Designing a minibinder for a putative integron gene cassette protein

The binder covers a patch of beta strands and an adjoining loop on its target, a putative integron gene cassette protein from bacteria. The strands offer both nonpolar and polar side chains, and the loop exposes backbone groups that can form hydrogen bonds.

Target sequence: MPIRSGRVAVCNHFRRLENMYRAAPINRIFEPKLEVTDGAAVLTMDVKPDFFHAANALHGSVYFKALDDAAFFAVNSLVRDSFVLTVSFTTYLLRPVTEGTLRAEGTVTSRSKNLFVAESVLYSGPERQVARGSGTFMRSRVSLESVDSYRTDA

Starting binder sequence: SSKEKYKYWVKELLKENGFSERDAELGLQAALVSPQHYRVIKDDGKLTEEEVKERAEAFIEWANN

Backbone model:
């Protein structure tokens, strides 16, 4: 893939989204890593006991966070001017998780200017699928240029 | 009912705009919470079939513009 003489236009948006995600206050708790590509995103996150429910396995909310964030950023990779919003998202929790590293893979499946559909799959090992999700997303009125962590190159 | 006709048209219009059958079902979720959907429910029995279709078309116009 050629890099333009400006080098800022194509790759800059994905790197800025990654920086924005890293800087989000909630992610100080979860410490996830995000890689954004064109219409897709991959998120990894270590499982910690602090994420457990009372029966000592990963809380369902953490499954949702990983799945939704991966799908969300897959969508926002295609939206360069605005922050995106999750409208609805359905999760299916398939297996309990007590250790290891989670990997969520998000992909946009349908798009228009303001409405998007995306899905994601959550793994706890190379081929161990532990959850899935799909949902709808929309373009918001919040400009990405108004978000400090998006404007700041990493 | 007006609600069922609205759902039908939203899905058909989404498919005409390139959404798969599955994704049109998922995209319907956004239409169900929109002001256009709320007004269809509120006015059920007062709208013609054409008026219901027009409200679905307005949702699609928003999605595309």

The binder has 65 residues. It meets the target through F19 in a loop, R22, D23 and L26 in helix 2, and F59, W62 and A63 in helix 4. All structures and outcomes here are computed, and none has been measured in the laboratory. Each candidate makes one substitution in the parent sequence, meaning the best design so far, and is compared with it.

1. Q: Binder A63, in helix 4, rests against target L115 and hydrogen bonds through its backbone to target S112, K113 and N114. What does A63L do?
A: It is expected to reduce affinity. Leucine still touches L115 and bonds to S112 and N114, but the K113 bond disappears, as does the contact between binder F59 and L115. The larger side chain probably disturbs the helix's close approach to the loop. Alanine stays.

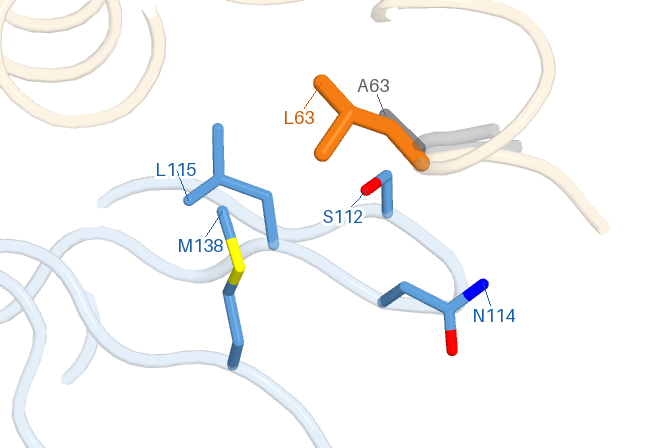
A63L beside target S112, N114, L115 and M138, with the old side chain in gray, the new one in orange and target residues in blue. In every panel, a dashed line is a polar contact in that particular model; the text counts only contacts that most of the models share.

2. Q: Binder A30, in helix 2, only grazes target V87, L115 and T136. How does A30V fare?
A: The modelled interface improves. Valine settles against all three residues, and its extra methyl groups likely fill a largely nonpolar space that alanine leaves open. A30V enters the parent sequence.

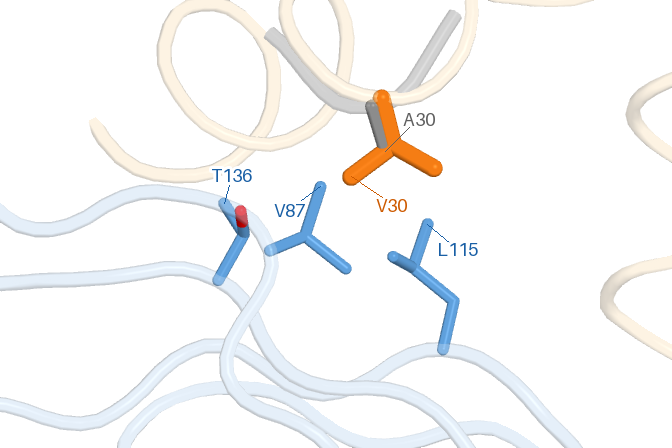
A30V with target V87, L115 and T136.

3. Q: Binder D23, in helix 2, hydrogen bonds to target T109 and S110 and lies against S110 and V117. What follows from D23Y?
A: Predicted binding is greatly reduced, and the binder can no longer be placed reliably. A bulky ring is probably a poor stand-in for a compact carboxylate that accepts hydrogen bonds from this polar spot. The substitution is dropped.

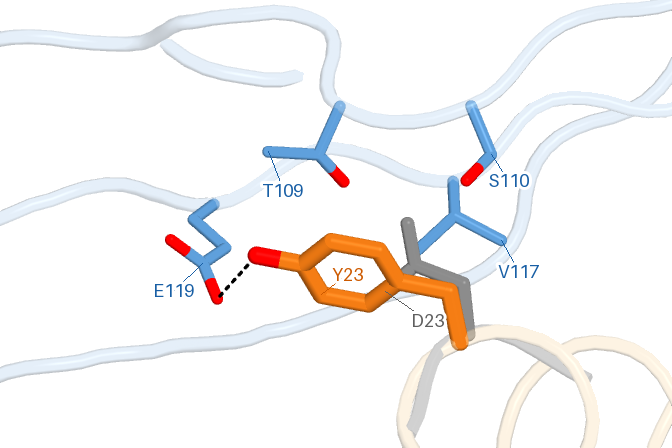
D23Y near target T109, S110, V117 and E119.

4. Q: The ring of binder F19 lies across target S110, R111, L115 and V117. What is the effect of F19Y?
A: It is expected to enhance affinity. Tyrosine keeps that packing and adds hydrogen bonds to target S112 and the backbone of L115, although binder A63 loses its own bond to S112. The hydroxyl seems to find polar partners without displacing the ring. The parent sequence now carries F19Y and A30V.

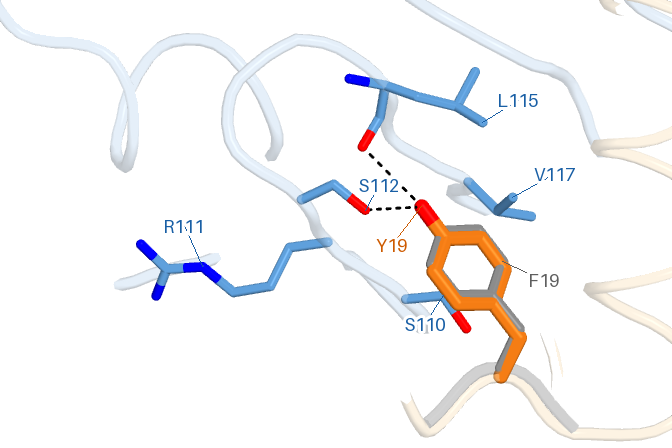
F19Y among target S110, R111, S112, L115 and V117.

5. Q: Binder N64, near the end of helix 4, just brushes target S112 and K113. Does N64K make a difference?
A: The modelled interface deteriorates. Lysine touches the same residues just as lightly, while binder A63 regains its bond to target S112 and binder Y19 loses contact with target R111. These small shifts offer no clear explanation. Asparagine is retained.

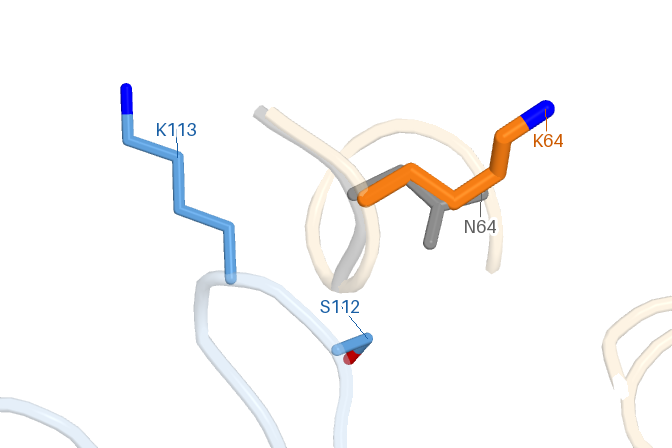
N64K next to target S112 and K113.

6. Q: What happens when D23M puts a flexible, nonpolar side chain where the binder's aspartate bonds to target T109 and S110?
A: Predicted binding falls sharply, and no dependable arrangement of the complex emerges. Methionine could in principle pack against target V117, but it lacks the carboxylate that probably anchors this position. The parent sequence stands.

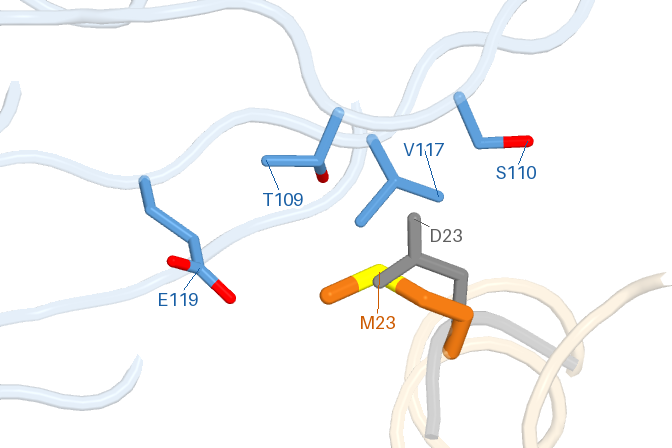
D23M with target T109, S110, V117 and E119.

7. Q: Binder W62, in helix 4, covers target N114, L115 and M138, and its backbone bonds to N114. How does W62T compare?
A: Predicted binding is reduced. The backbone bond survives and binder A63 picks up a bond to target S112, but the side-chain packing is gone. Threonine is presumably too small to cover the surface that the indole ring buries. Tryptophan stays.

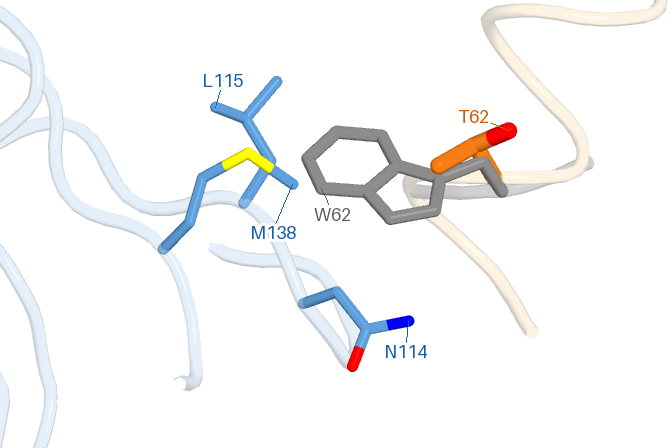
W62T facing target N114, L115 and M138.

8. Q: D23E keeps the binder's negative charge beside target T109 and S110 and lengthens the side chain by one carbon. What is the result?
A: The modelled interface deteriorates badly, leaving the binder's position uncertain. Charge alone is evidently insufficient, and the extra carbon may carry the carboxylate past its hydrogen-bond partners. D23E is set aside.

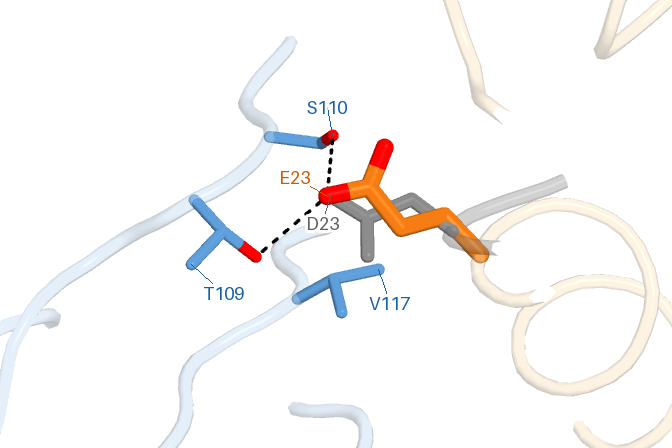
D23E alongside target T109, S110 and V117.

9. Q: In the current parent sequence, binder A63 touches target L115 and makes backbone-to-backbone bonds with K113 and N114. What does A63D bring?
A: It is expected to reduce affinity greatly, and the model settles on no trustworthy complex. Aspartate would add both bulk and charge to a close contact with a leucine, where shedding its water is likely costly. Alanine remains.

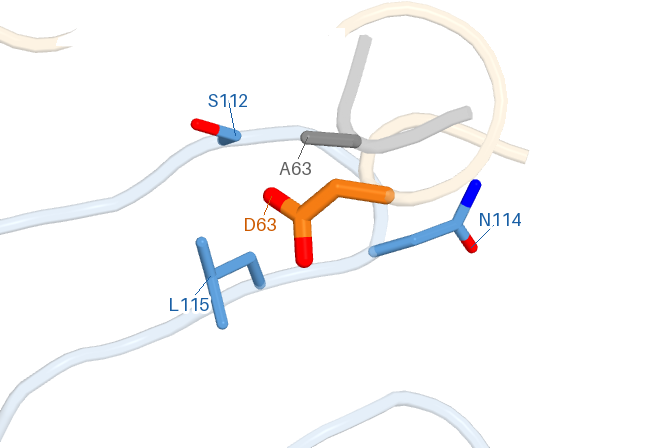
A63D laid onto the earlier design's pose, with target S112, N114 and L115.

10. Q: N64A trims the binder side chain that skims target S112 and K113 down to a methyl group. How does this candidate do?
A: Predicted binding is much reduced. Alanine still skims both residues, and as with lysine, binder A63 gains a bond to S112 while binder Y19 leaves target R111. The contacts do not account for so large a decline. The parent sequence keeps N64.

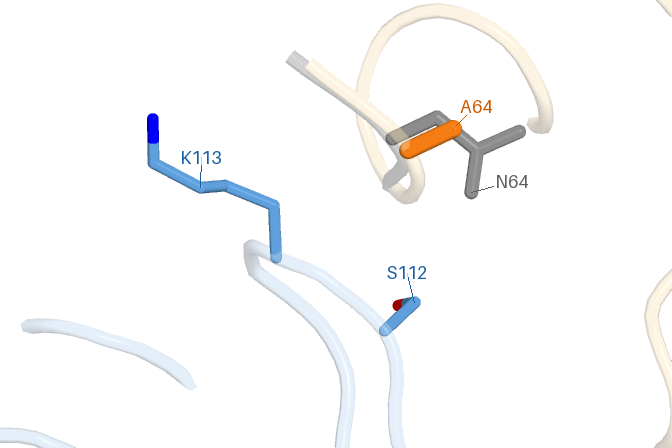
N64A beside target S112 and K113.

11. Q: D23G removes the binder side chain that bonds to target T109 and S110 and leans on V117. Where does that leave the interface?
A: The modelled interface deteriorates severely. Glycine loses the hydrogen bonds and hardly reaches S110 or V117. New bonds from binder R22, A63 and N65 to target S134, S112 and K113, respectively, do not compensate. The missing carboxylate is the likely cause, and glycine may also loosen the helix. The candidate is discarded.

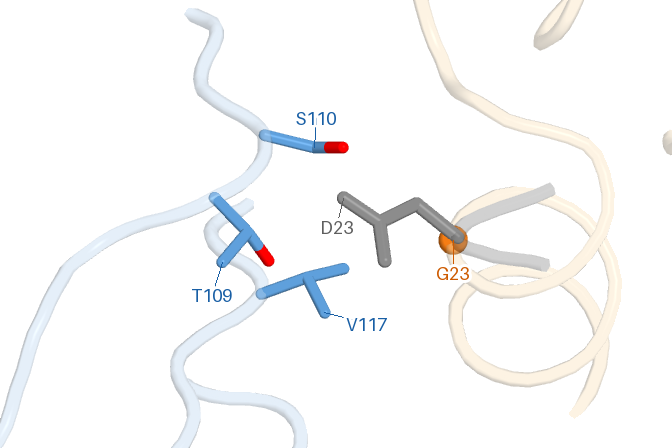
D23G with target T109, S110 and V117.

12. Q: Binder R22, in helix 2, forms a salt bridge with target E119 and a hydrogen bond to T109. What comes of R22N?
A: It is expected to reduce affinity. Asparagine makes no lasting contact with the target, probably because it has neither the reach nor the positive charge of arginine. R22 is kept.

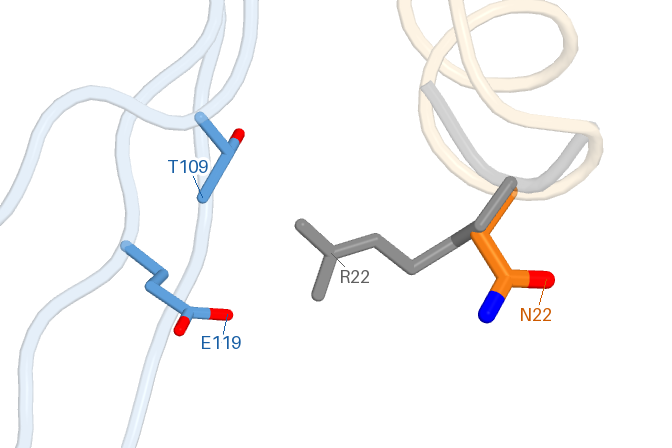
R22N opposite target T109 and E119.

13. Q: D23N swaps the binder's carboxylate for an amide of similar shape at target T109, S110 and V117. How does the design respond?
A: Predicted binding is greatly reduced. Asparagine keeps the hydrogen bonds and packing of aspartate, but binder Y19 loses contact with target R111 and V117. A neutral amide may make weaker bonds or shift the neighbouring loop. Taken with D23E, this suggests that both charge and length matter. Aspartate stays.

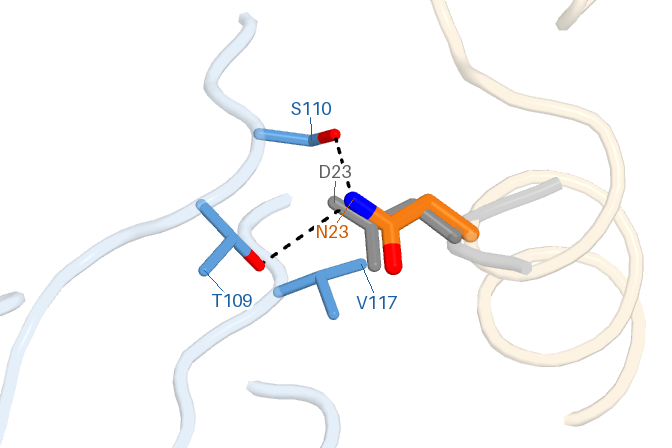
D23N near target T109, S110 and V117.

14. Q: Binder L26, in helix 2, presses against target V117. What does L26Y do there?
A: The modelled interface deteriorates. Tyrosine keeps V117 and also reaches target S134, and binder A63 gains a bond to target S112. Added contacts need not mean a better fit, and the flat, partly polar ring may suit this space less well than leucine does. The parent sequence is unchanged.

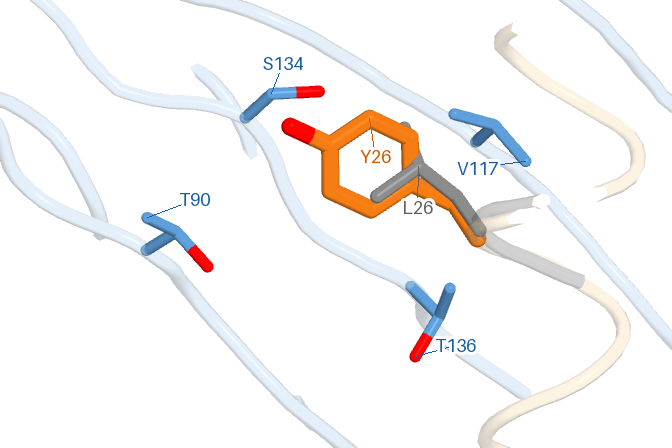
L26Y with target T90, V117, S134 and T136.

15. Q: L26V puts a shorter nonpolar side chain in place of the binder leucine that meets target V117. How does it fare?
A: It is expected to reduce affinity substantially. Valine still meets V117 and also touches target G135, so no lost contact explains the drop. Its shorter reach or lower helix propensity may contribute, and leucine's particular shape seems to matter. L26 remains.

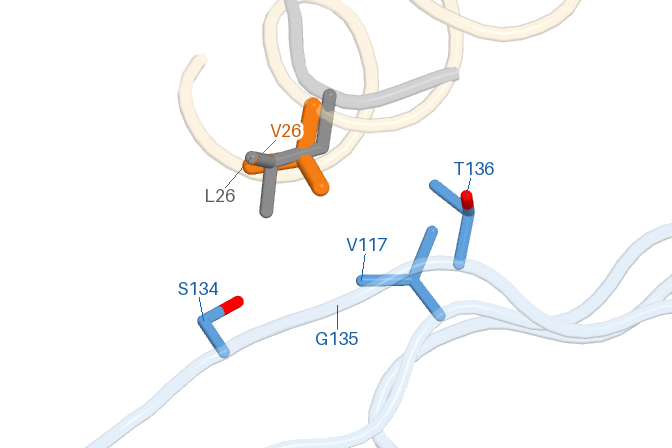
L26V with target V117, S134, G135 and T136.

16. Q: Binder V30 nestles among target V87, L115 and T136. What is the outcome of V30K?
A: Predicted binding is far poorer, with no convincing placement of the binder. Lysine would bring a long, charged side chain into a mostly nonpolar space that appears to suit a compact hydrophobic one. Valine is retained.

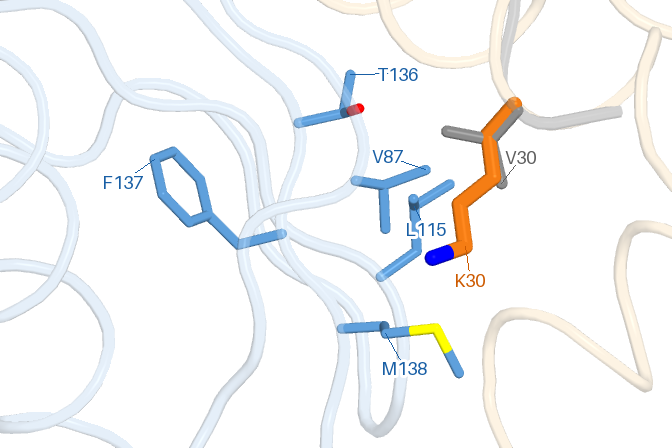
V30K laid onto the earlier design's pose, with target V87, L115, T136, F137 and M138.

17. Q: N64Y places an aromatic ring where the binder's asparagine lightly touches target S112 and K113. What happens?
A: The modelled interface deteriorates sharply, and how the binder sits becomes unclear. The slight contacts of N64 do not reveal why. Since lysine and alanine also fare worse, asparagine may help shape the end of the helix, though that is conjecture. N64Y is not adopted.

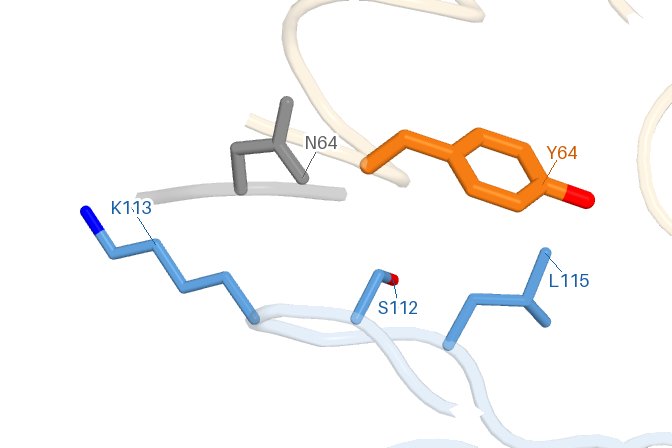
N64Y near target S112, K113 and L115.

18. Q: Binder A63 sits against target L115, with its backbone bonded to K113 and N114. What does A63R change?
A: A large reduction in affinity is expected, and the complex cannot be modelled with confidence. Leucine, aspartate and arginine differ in chemistry but are all larger than alanine, which points to limited room, with charge perhaps adding to the cost. A63 stays.

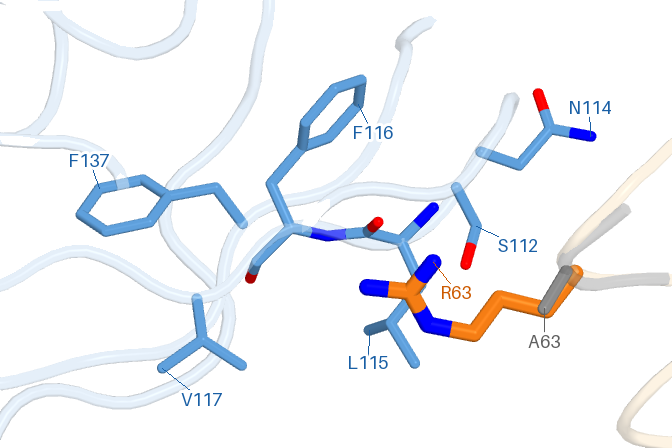
A63R laid onto the earlier design's pose, with target S112, N114, L115, F116, V117 and F137.

The best design is candidate 4, which carries F19Y and A30V. Its predicted binding is improved over the starting binder, and its interface is modelled with confidence.

Final binder sequence: SSKEKYKYWVKELLKENGYSERDAELGLQVALVSPQHYRVIKDDGKLTEEEVKERAEAFIEWANN

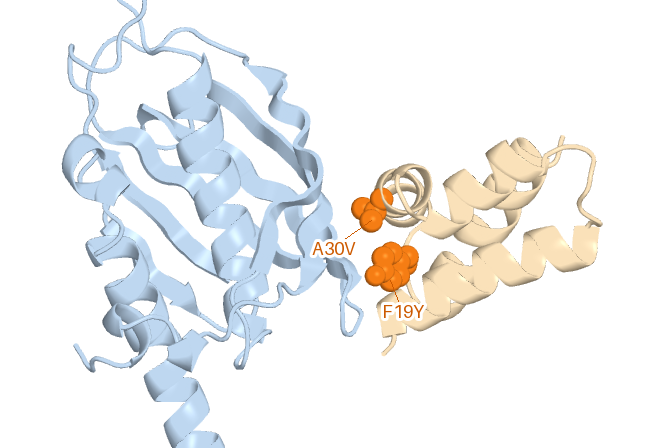
The whole final complex, with the target in pale blue, the binder in pale orange and the substituted side chains Y19 and V30 as orange spheres.

The predictions favor a binder that covers the nonpolar patch around target L115 and V117 with closely fitting side chains. At binder position 30 that means valine, against target V87, L115 and T136, and at 26 it means leucine, against V117. Position 62 favors the broad ring of tryptophan over target N114, L115 and M138. Binder F59 also rests on L115, though no alternative is tested there.

Around this patch, the predictions favor precisely placed polar groups. Tyrosine at binder position 19 combines ring packing with hydrogen bonds to target S112 and the L115 backbone. Aspartate at 23 engages target T109 and S110, and arginine at 22 reaches T109 and E119. A small alanine at 63 appears to let the binder's backbone pair with that of target K113 and N114.

The predictions argue against replacing D23, even with glutamate or asparagine, against added bulk at 63, and against charge at 30 or 63. They also disfavor shrinking R22 or W62 and exchanging L26 for tyrosine or valine. N64 is best left alone too, since every replacement tried reduces predicted binding despite how little it touches the target.